# Replacements in an antibody Fv against a Corynebacterium AraC effector-binding domain

The target is an AraC effector-binding domain-containing protein from Corynebacterium (residues unprefixed): MKIEMTTVPAHHILSIRDTVPLDSIPTFLKPSYERIEALVNEAGIKEEACRAYTYSMSPDEIDIAAAYVIAEQDLDVIRAAVEESNNSDSNGAFGGLELIEFDERNAAMTVHHGSYNKLGDSWSAFAQELATEGFKVSEPTFEDYVDRGDDSSTAEAVTNLYWYLSH

Starting Fv (heavy chain H: and light chain L:, each numbered sequentially): VH: QVQLVQSGAEVKKPGSSVKVSCEASGVDLDDYLYSWVRQAPGQGLEWMGGIDPLEGETNYAQKFQGRVTITADGLTSTVYMELSRLRSEDTAVYFCARWLNKAGGILNAFDIWGQGTMVTVSA VL: DIQMTQSPSSLSASVGDRVTITCRASQSIQKQLNWYQQKPGKAPSLLIFSADFLRSGVPSRFSGSGSGTDFTLTISSLQPEDFATYYCQQKKGDYITFGQGTKVEIK

This is the structural model for those sequences.
């Protein structure tokens, strides 16, 4: 496995965050991305990236967020749209829409090719390699869905896996 | 609630084929991996192969390569295993099982199993 | 092509005993090892994943340990309902291997 040390620039995410059972990640992420996508489309903007952030995990539950990275120029429009959506919309089964800021931070990164159903293998190998190398890591981690493939296949999908480093 | 419900018991003659079904409810089939695992009477568990329904990609244990075919149908939320050229030693209970391969890699296991399907091969 | 060897193949023990089952991989699998319990006439059920994480709802008398090639399942105080066969299982790449099983009988 090839690991790259990199710097994640400061950014903002439009996100829905909740704590869900470990086996419920797809049933959380899919409707959450649909809500986020609907908001950005109505606002007439295009996200910079589609990501999932993991803030913590236990044997029972995962604290996870569906996220779109929002460009600086679009923040005012998105903030207004989030406020309007939260005022007029009843909550779904999960958390509400939030706009969250991240500072620039160093991270380790690796690349996962292909099926999302095999991401666990890449995360396990990534975690083991970072531990063997003695890197000090911190929360959150995130998946960056760089290339999502096409409707009928994820064989060409590219997902970058990031783990923030401690200083 | 997620369940895996398998088709009923089968009695087959040597040289024939069997196709066992496994219907997943409460879940999108494409979000998980599935395997078939068999157990002959009084014996241990034996992995036969698996499928990624999202890609249609399959992998088979070498022992079963050329005799087993695993398929998935997203419209009916069903995984199938077909075993050909049956012999008496293929008499076993056949289980389908869901493999969870997400959650940052911590939960990488068969988390849900079907009830099993007895296949008896006798002349 | 990883072989998993369980020891012992069977054992008899009394209620309240500490029971230890071992599993050895033919090459390092890091912590990629799961334990399953199977009662007669039933499907297997997941007990422990990633060597030492106890699945929700599994009694705390069960524990797992190990990394690399040598792994242990421990039942700290055997109960009558623990009569079952226990399997270790690994996955390397796309291929899965089970240990041969350890049958636990209550005296």
């Amino acid at each position: 496995m090839k690991i790259e040390m990199t710097t994640v620039p400061a950014h903002h995410i439009l996100s829905i965050r909740d704590t869900v059972p470990l086996d419920s990640i797809p049933t959380f992420l899919k409707p959450s991305y649909e809500r986020i996508e609907a908001l950005v489309n109505e606002a007439g903007i295009k996200e910079e990236a589609c990501r999932a952030y993991t803030y913590s995990m236990s044997p029972d539950e995962i604290d996870i967020a569906a996220a779109y990275v929002i460009a600086e120029q679009d923040l005012d429009v998105i903030r207004a749209a989030v406020e309007e959506s939260n005022n007029s919309d009843s909550n779904g089964a999960f958390g509400g829409l939030e706009l969250i800021e991240f500072d620039e931070r160093n991270a380790a990164m690796t690349v996962h090719h292909g099926s999302y159903n095999k991401l666990g293998d890449s995360w396990s190998a990534f975690a083991q390699e970072l531990a063997t190398e003695g890197f000090k890591v911190s929360e959150p981690t995130f998946e960056d869905y760089v290339d999502r493939g096409d409707d009928s296949s994820t064989a060409e999908a590219v997902t970058n896996l990031y783990w923030y480093l401690s200083h | 609630q997620v369940q895996l419900v398998q088709s009923g018991a089968e009695v087959k003659k040597p040289g024939s084929s069997v196709k066992v079904s496994c219907e997943a409810s409460g879940v999108d089939l494409d979000d998980y991996l599935y395997s078939w695992v068999r157990q002959a009477p009084g014996q241990g568990l034996e992995w036969m192969g698996g499928i990624d329904p999202l890609e249609g990609e399959t992998n088979y244990a070498q022992k079963f390569q050329g005799r087993v075919t695993i398929t998935a149908d997203g419209l009916t939320s069903t995984v199938y295993m077909e075993l050909s050229r049956l012999r008496s030693e293929d008499t076993a209970v056949y289980f389908c099982a869901r493999w969870l391969n997400k959650a940052g890699g911590i939960l990488n296991a068969f988390d849900i199993w079907g009830q099993g399907t007895m296949v008896t091969v006798s002349a | 092509d990883i072989q998993m060897t369980q020891s012992p193949s069977s054992l008899s023990a009394s209620v309240g005993d500490r029971v230890t089952i071992t599993c050895r991989a033919s090459q390092s699998i890091q912590k990629q090892l799961n334990w399953y319990q199977q009662k007669p006439g039933k499907a297997p059920s997941l007990l422990i994943f990633s060597a030492d994480f106890l699945r929700s709802g599994v009694p705390s008398r069960f524990s797992g340990s190990g990394s690399g090639t040598d792994f242990t399942l421990t039942i700290s105080s055997l109960q009558p309902e623990d009569f079952a066969t226990y399997y270790c299982q690994q996955k390397k790449g796309d291929y899965i291997t089970f240990g041969q099983g350890t049958k636990v009988e209550i005296k």

All structures and outcomes here are computed predictions, with no experimental check.

## Design 1

H:N101Q with H:A103V is predicted to be deleterious. In CDR-H3, H:Asn101 hydrogen-bonds to Gly120 and Asp121 on a target helix, whereas the longer glutamine keeps contact only with Asn117 and Lys118. The valine packs against Trp123 and Glu143 in place of Leu22. The lost hydrogen bonds are a plausible cost, though either replacement could be responsible. The starting Fv remains the template.

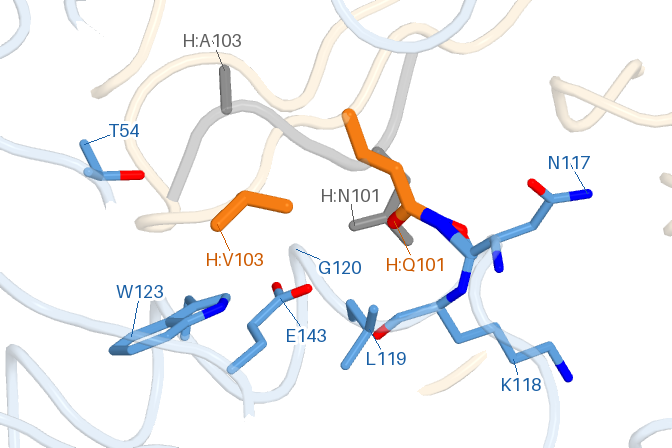
H:N101Q and H:A103V near Asn117, Gly120 and Trp123, with old side chains gray, new ones orange and target residues blue. Dashes in these pictures mark polar contacts in a single prediction; the text follows the consensus of the predictions, so the two can differ.

## Design 2

Combining H:D31F, H:L54E, H:K102F and H:L107V is predicted to be strongly deleterious. The model cannot place this Fv reliably, so only the old contacts offer clues. Phenylalanine cannot reproduce the salt bridge from H:Asp31 to Lys30, or the side-chain hydrogen bonding of H:Lys102 around Tyr116 and Asn117. The leucines being replaced rest against Thr154 and Leu22. The blame cannot be divided.

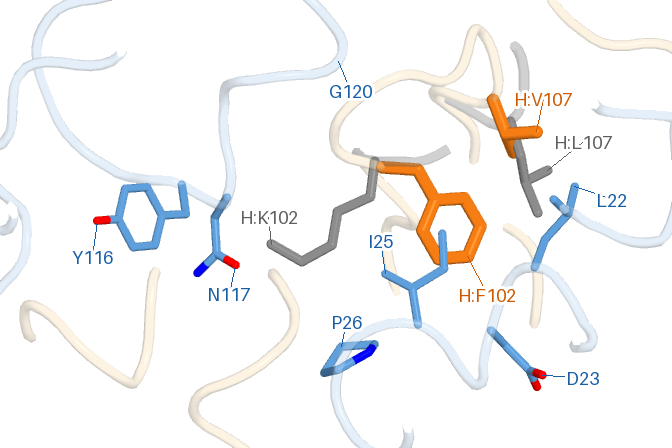
H:K102F and H:L107V with Leu22, Pro26, Tyr116 and Asn117.

## Design 3

The light-chain pair L:F53L and L:K91H is also predicted to be strongly deleterious, leaving no trustworthy binding geometry. In the template, L:Phe53 in CDR-L2 lies against Pro59, and L:Lys91 in CDR-L3 forms a salt bridge with Asp121. Leucine is still hydrophobic, but histidine is shorter than lysine and mostly uncharged, so I suspect the salt bridge matters more.

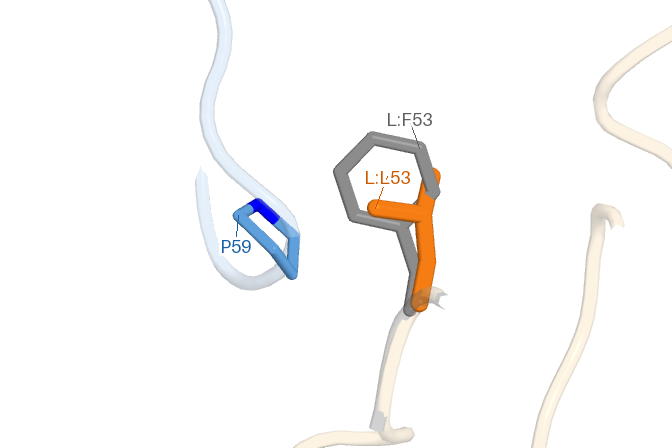
L:F53L beside Pro59, with the variant overlaid on the template's pose.

## Design 4

H:K102G is predicted to be neutral. The CDR-H3 lysine packs against Pro26 and hydrogen-bonds to Asn117 and the Tyr116 backbone, while glycine only grazes Gly120. Giving up so much for no net change suggests that the lysine's contacts merely offset the cost of confining a flexible, charged side chain. The template is unchanged.

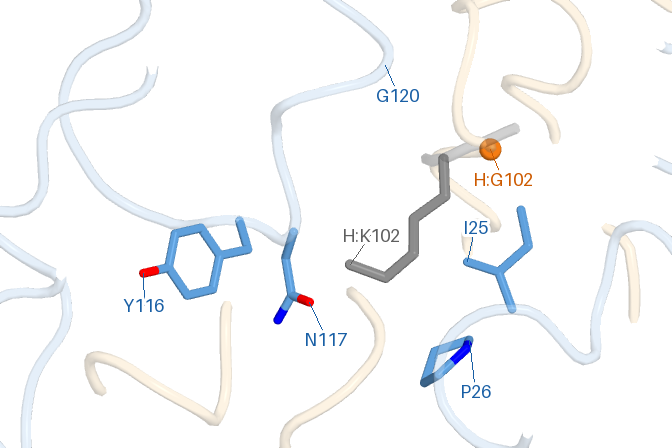
H:K102G with Pro26, Tyr116, Asn117 and Gly120.

## Design 5

For H:Y32L plus H:I106T, the predicted effect is strongly deleterious. H:Tyr32 in CDR-H1 hydrogen-bonds to the Asp23 backbone, and H:Ile106 in CDR-H3 sits against Met57. Leucine has no hydroxyl, and threonine offers methionine less nonpolar surface. Either might matter, but the resulting complex is too uncertain to inspect.

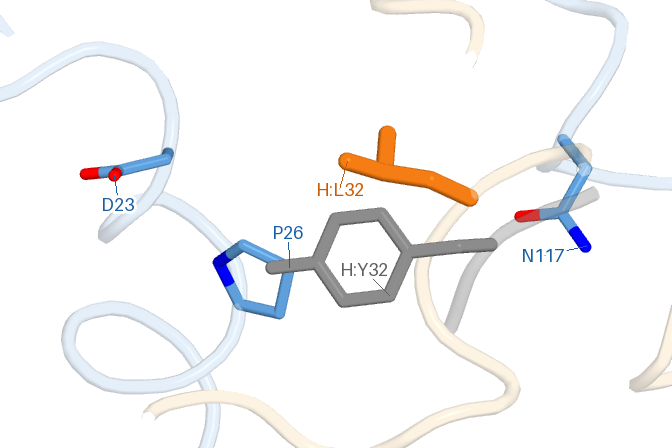
H:Y32L near Asp23, Pro26 and Asn117.

## Design 6

L:F53P comes out neutral in the prediction and is not kept. Most of the packing on Pro59 disappears. Elsewhere, L:Ser56 gains a hydrogen bond to Asp60 and L:Gln32 loses its bond to Ser124. The aromatic ring seems dispensable, which adds to the suspicion on L:K91H in design 3.

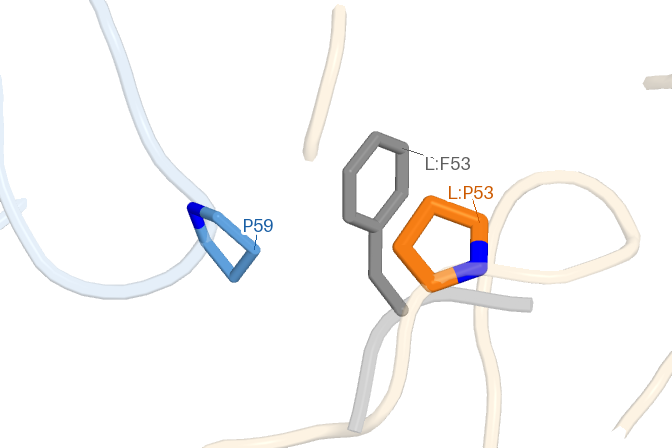
L:F53P next to Pro59.

## Design 7

H:Y32R, H:D52L, H:I106N and H:N108D together are predicted to be strongly deleterious, with no dependable placement on the target. Leucine cannot make the hydrogen bonds from H:Asp52 in CDR-H2 to Ser115 and Asn117. H:Asp108 would bring negative charge near Asp121, which the asparagine only brushes. As in design 5, H:Tyr32 and H:Ile106 are both replaced, so their roles remain entangled.

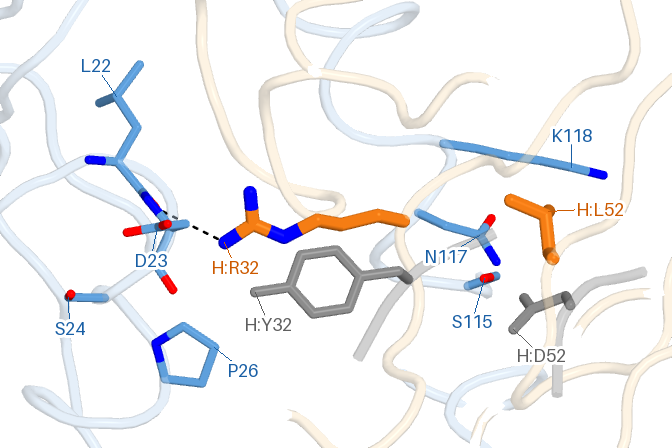
H:Y32R and H:D52L with Asp23, Ser115, Asn117 and Lys118.

## Design 8

H:K102T is predicted to be beneficial and becomes the template. Threonine trades the lysine's contacts with Pro26, Tyr116 and Asn117 for packing against Leu22 and Ile25. The gain comes despite losses nearby, including the salt bridge from H:Arg98 to Asp23. Since glycine only matched lysine, removing the charge is probably not enough. A compact, branched side chain appears to suit this hydrophobic patch.

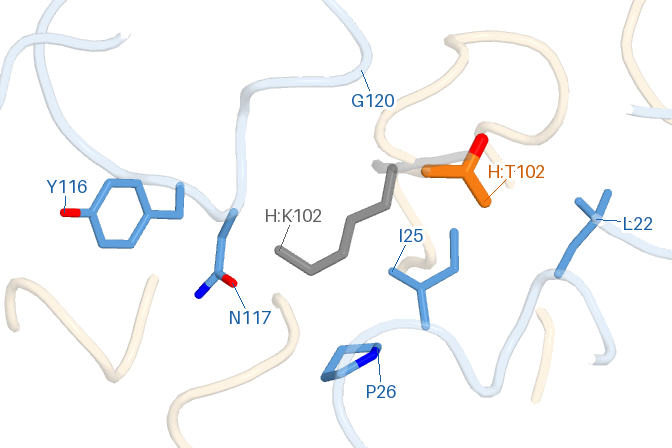
H:K102T with Leu22, Ile25, Pro26 and Asn117.

## Design 9

The prediction for H:E55D with H:A103G is beneficial, and both replacements join the template. In CDR-H2, H:Glu55 hydrogen-bonds to the loop from Ser153 to Ala155, while the shorter aspartate makes only glancing contacts. H:103 touches the target lightly as either alanine or glycine.

The replaced side chains therefore do not explain the gain, but their neighbors may. H:Asp52 gains a salt bridge with Lys118 and H:Thr102 a hydrogen bond to the Leu22 backbone, although H:Asn101 loses some contacts. Perhaps the smaller residues let the loops settle differently.

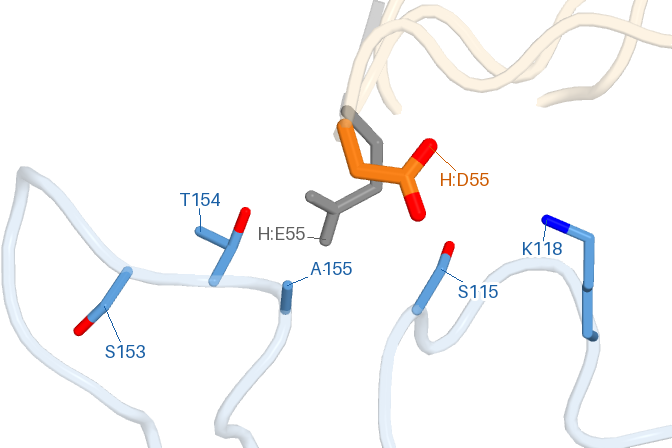
H:E55D with Lys118, Ser153, Thr154 and Ala155.

## Design 10

Adding H:L54E and H:N101D is predicted to be deleterious. The CDR-H2 glutamate swaps leucine's packing on Ser115 for packing and a hydrogen bond at Thr154. H:Asp101 still lies against Gly120 and bonds to the Asp121 backbone, but its charge now sits beside the Asp121 carboxylate. That repulsion is a likely cost, although H:L54E has also appeared in an unfavorable design before.

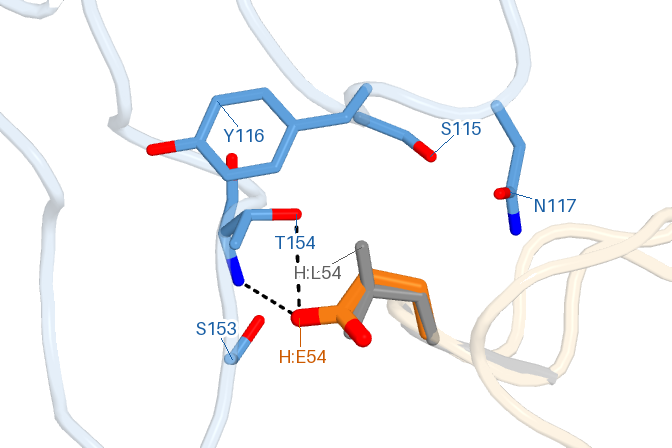
H:L54E near Ser115, Tyr116 and Thr154.

## Design 11

A strongly deleterious effect is predicted for H:D31L, H:G103N, H:N108G and L:Q30N in combination. H:Leu31 keeps the packing on Pro26 but drops the salt bridge to Lys30, and H:Asp28 loses its own as the Fv shifts. H:Asn103 hydrogen-bonds to Glu143, L:Asn30 packs against Gln128, and H:Gly108 makes no lasting contact. The new contacts apparently fail to compensate, and releasing Lys30 is one reasonable explanation.

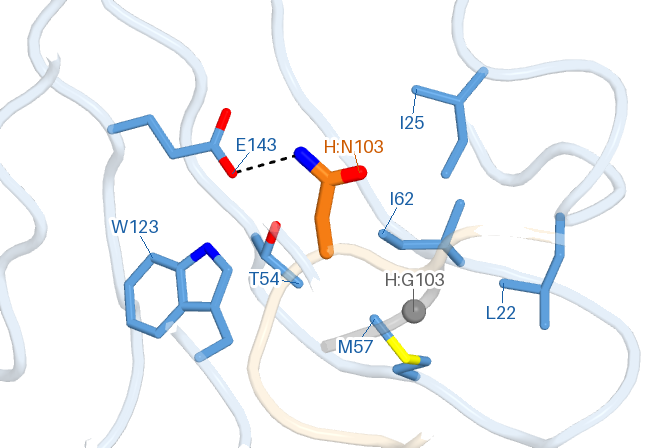
H:G103N with Leu22, Trp123 and Glu143.

## Design 12

H:N101S with H:I106F is predicted to be deleterious. Serine bonds to the Gly120 backbone but loses asparagine's hydrogen bond to Asp121. Phenylalanine extends the Met57 contact to Ser58 and Pro59, while the H:Asp52 salt bridge and H:Thr102 backbone contact from design 9 disappear. Glutamine, aspartate and serine at H:101 have now all accompanied a decline, which suggests asparagine fits best, though none is tested alone.

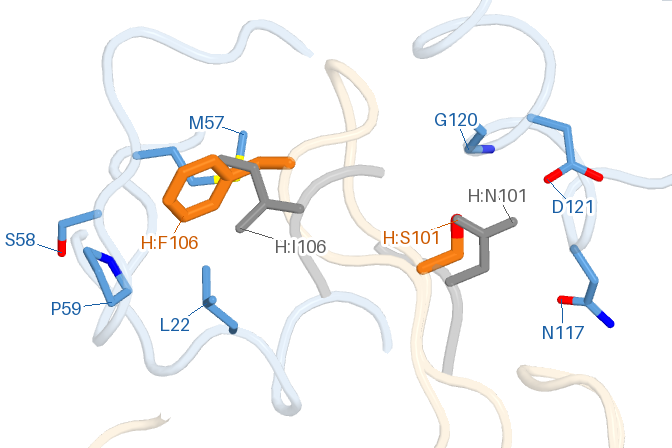
H:N101S and H:I106F with Met57, Pro59, Gly120 and Asp121.

## Design 13

The set H:Y34W, H:G104L, H:L107I and L:K91R is predicted to be beneficial, giving a new template. The clearest change is in CDR-H3, where H:Gly104 only skims the surface and leucine packs against Met57 and Trp123. H:Ile107 preserves the Leu22 contact, L:Arg91 preserves the Asp121 salt bridge, and neither residue at H:34 holds a steady target contact. H:Asp55 also gains a salt bridge with Lys118. Covering the hydrophobic Met57 and Trp123 surface is an attractive explanation, but the credit belongs to the set.

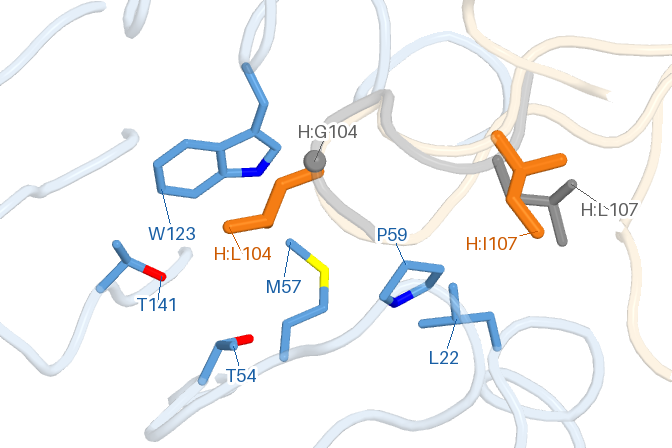
H:G104L and H:L107I with Leu22, Met57 and Trp123.

## Design 14

With H:L54F, H:R98S, H:L104Q and L:F53V, the predicted effect is deleterious. H:Gln104 still contacts Met57 and Trp123 and adds a hydrogen bond to Thr141, but puts a polar amide on that nonpolar surface. H:Phe54 keeps Tyr116 and exchanges Thr154 for Ser115 and Ala157. H:Ser98 loses arginine's faint contact with Asp23, and L:Val53 stays on Pro59.

The Fv also moves, breaking the links from H:Tyr32 to Asp23, H:Asp55 to Lys118 and H:Thr102 to Leu22. Those losses may outweigh the new hydrogen bonds.

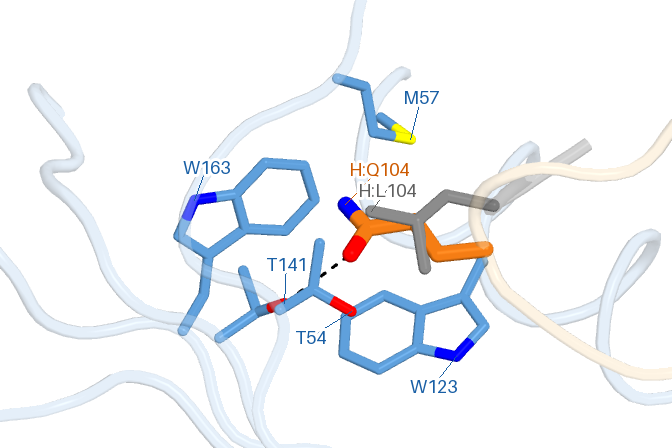
H:L104Q with Met57, Trp123 and Thr141.

## Design 15

L:F53W is predicted to be neutral and is not carried forward. The larger ring spreads from Pro59 onto Met57 and Ser58, while H:Thr102 and H:Ile107 lose their packing on Leu22. With proline and tryptophan both tolerated, this position seems fairly indifferent to size.

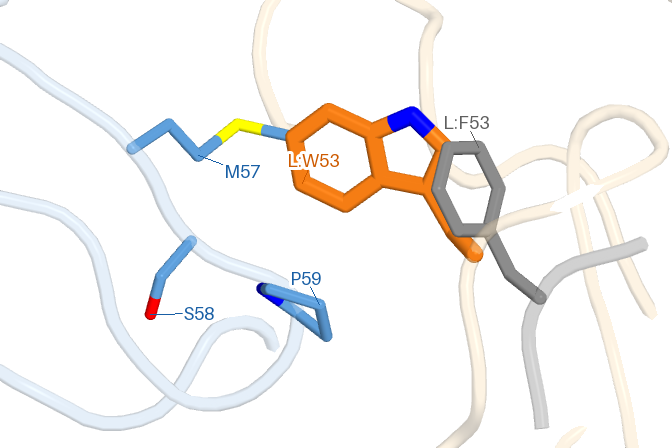
L:F53W against Met57, Ser58 and Pro59.

## What the predictions favor

Design 13 is the best overall, with a confidently modelled interface and a large predicted improvement over the start. It carries H:Y34W, H:E55D, H:K102T, H:A103G, H:G104L, H:L107I and L:K91R.

Final sequence: VH: QVQLVQSGAEVKKPGSSVKVSCEASGVDLDDYLWSWVRQAPGQGLEWMGGIDPLDGETNYAQKFQGRVTITADGLTSTVYMELSRLRSEDTAVYFCARWLNTGLGIINAFDIWGQGTMVTVSA VL: DIQMTQSPSSLSASVGDRVTITCRASQSIQKQLNWYQQKPGKAPSLLIFSADFLRSGVPSRFSGSGSGTDFTLTISSLQPEDFATYYCQQRKGDYITFGQGTKVEIK

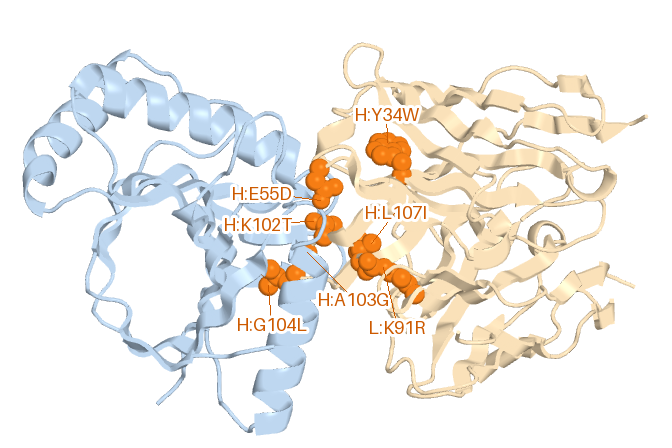
The final complex, with the target pale blue, the Fv pale orange and side chains that differ from the start as orange spheres.

The predictions favor a CDR-H3 that covers the target's hydrophobic residues: compact threonine at H:102 and an aliphatic H:107 against Leu22, with leucine at H:104 on Met57 and Trp123 and isoleucine at H:106 on Met57. Only the threonine's benefit is shown in isolation.

Around that core, they favor complementary charges. H:Asp28 and H:Asp31 meet Lys30, H:Asp52, H:Asp55 and H:Glu57 surround Lys118, and a long cationic side chain at L:91 reaches Asp121. Neutral hydrogen bonders complete the fit, with H:Asn101 at Asp121 and H:Tyr32 at the Asp23 backbone.

On the evidence of combined replacements, avoid negative charge beside Asp121, hydrophobic residues in place of H:Asp31 or H:Asp52, and polar residues at H:104 or H:106. Extra bulk at L:53 brings no predicted gain.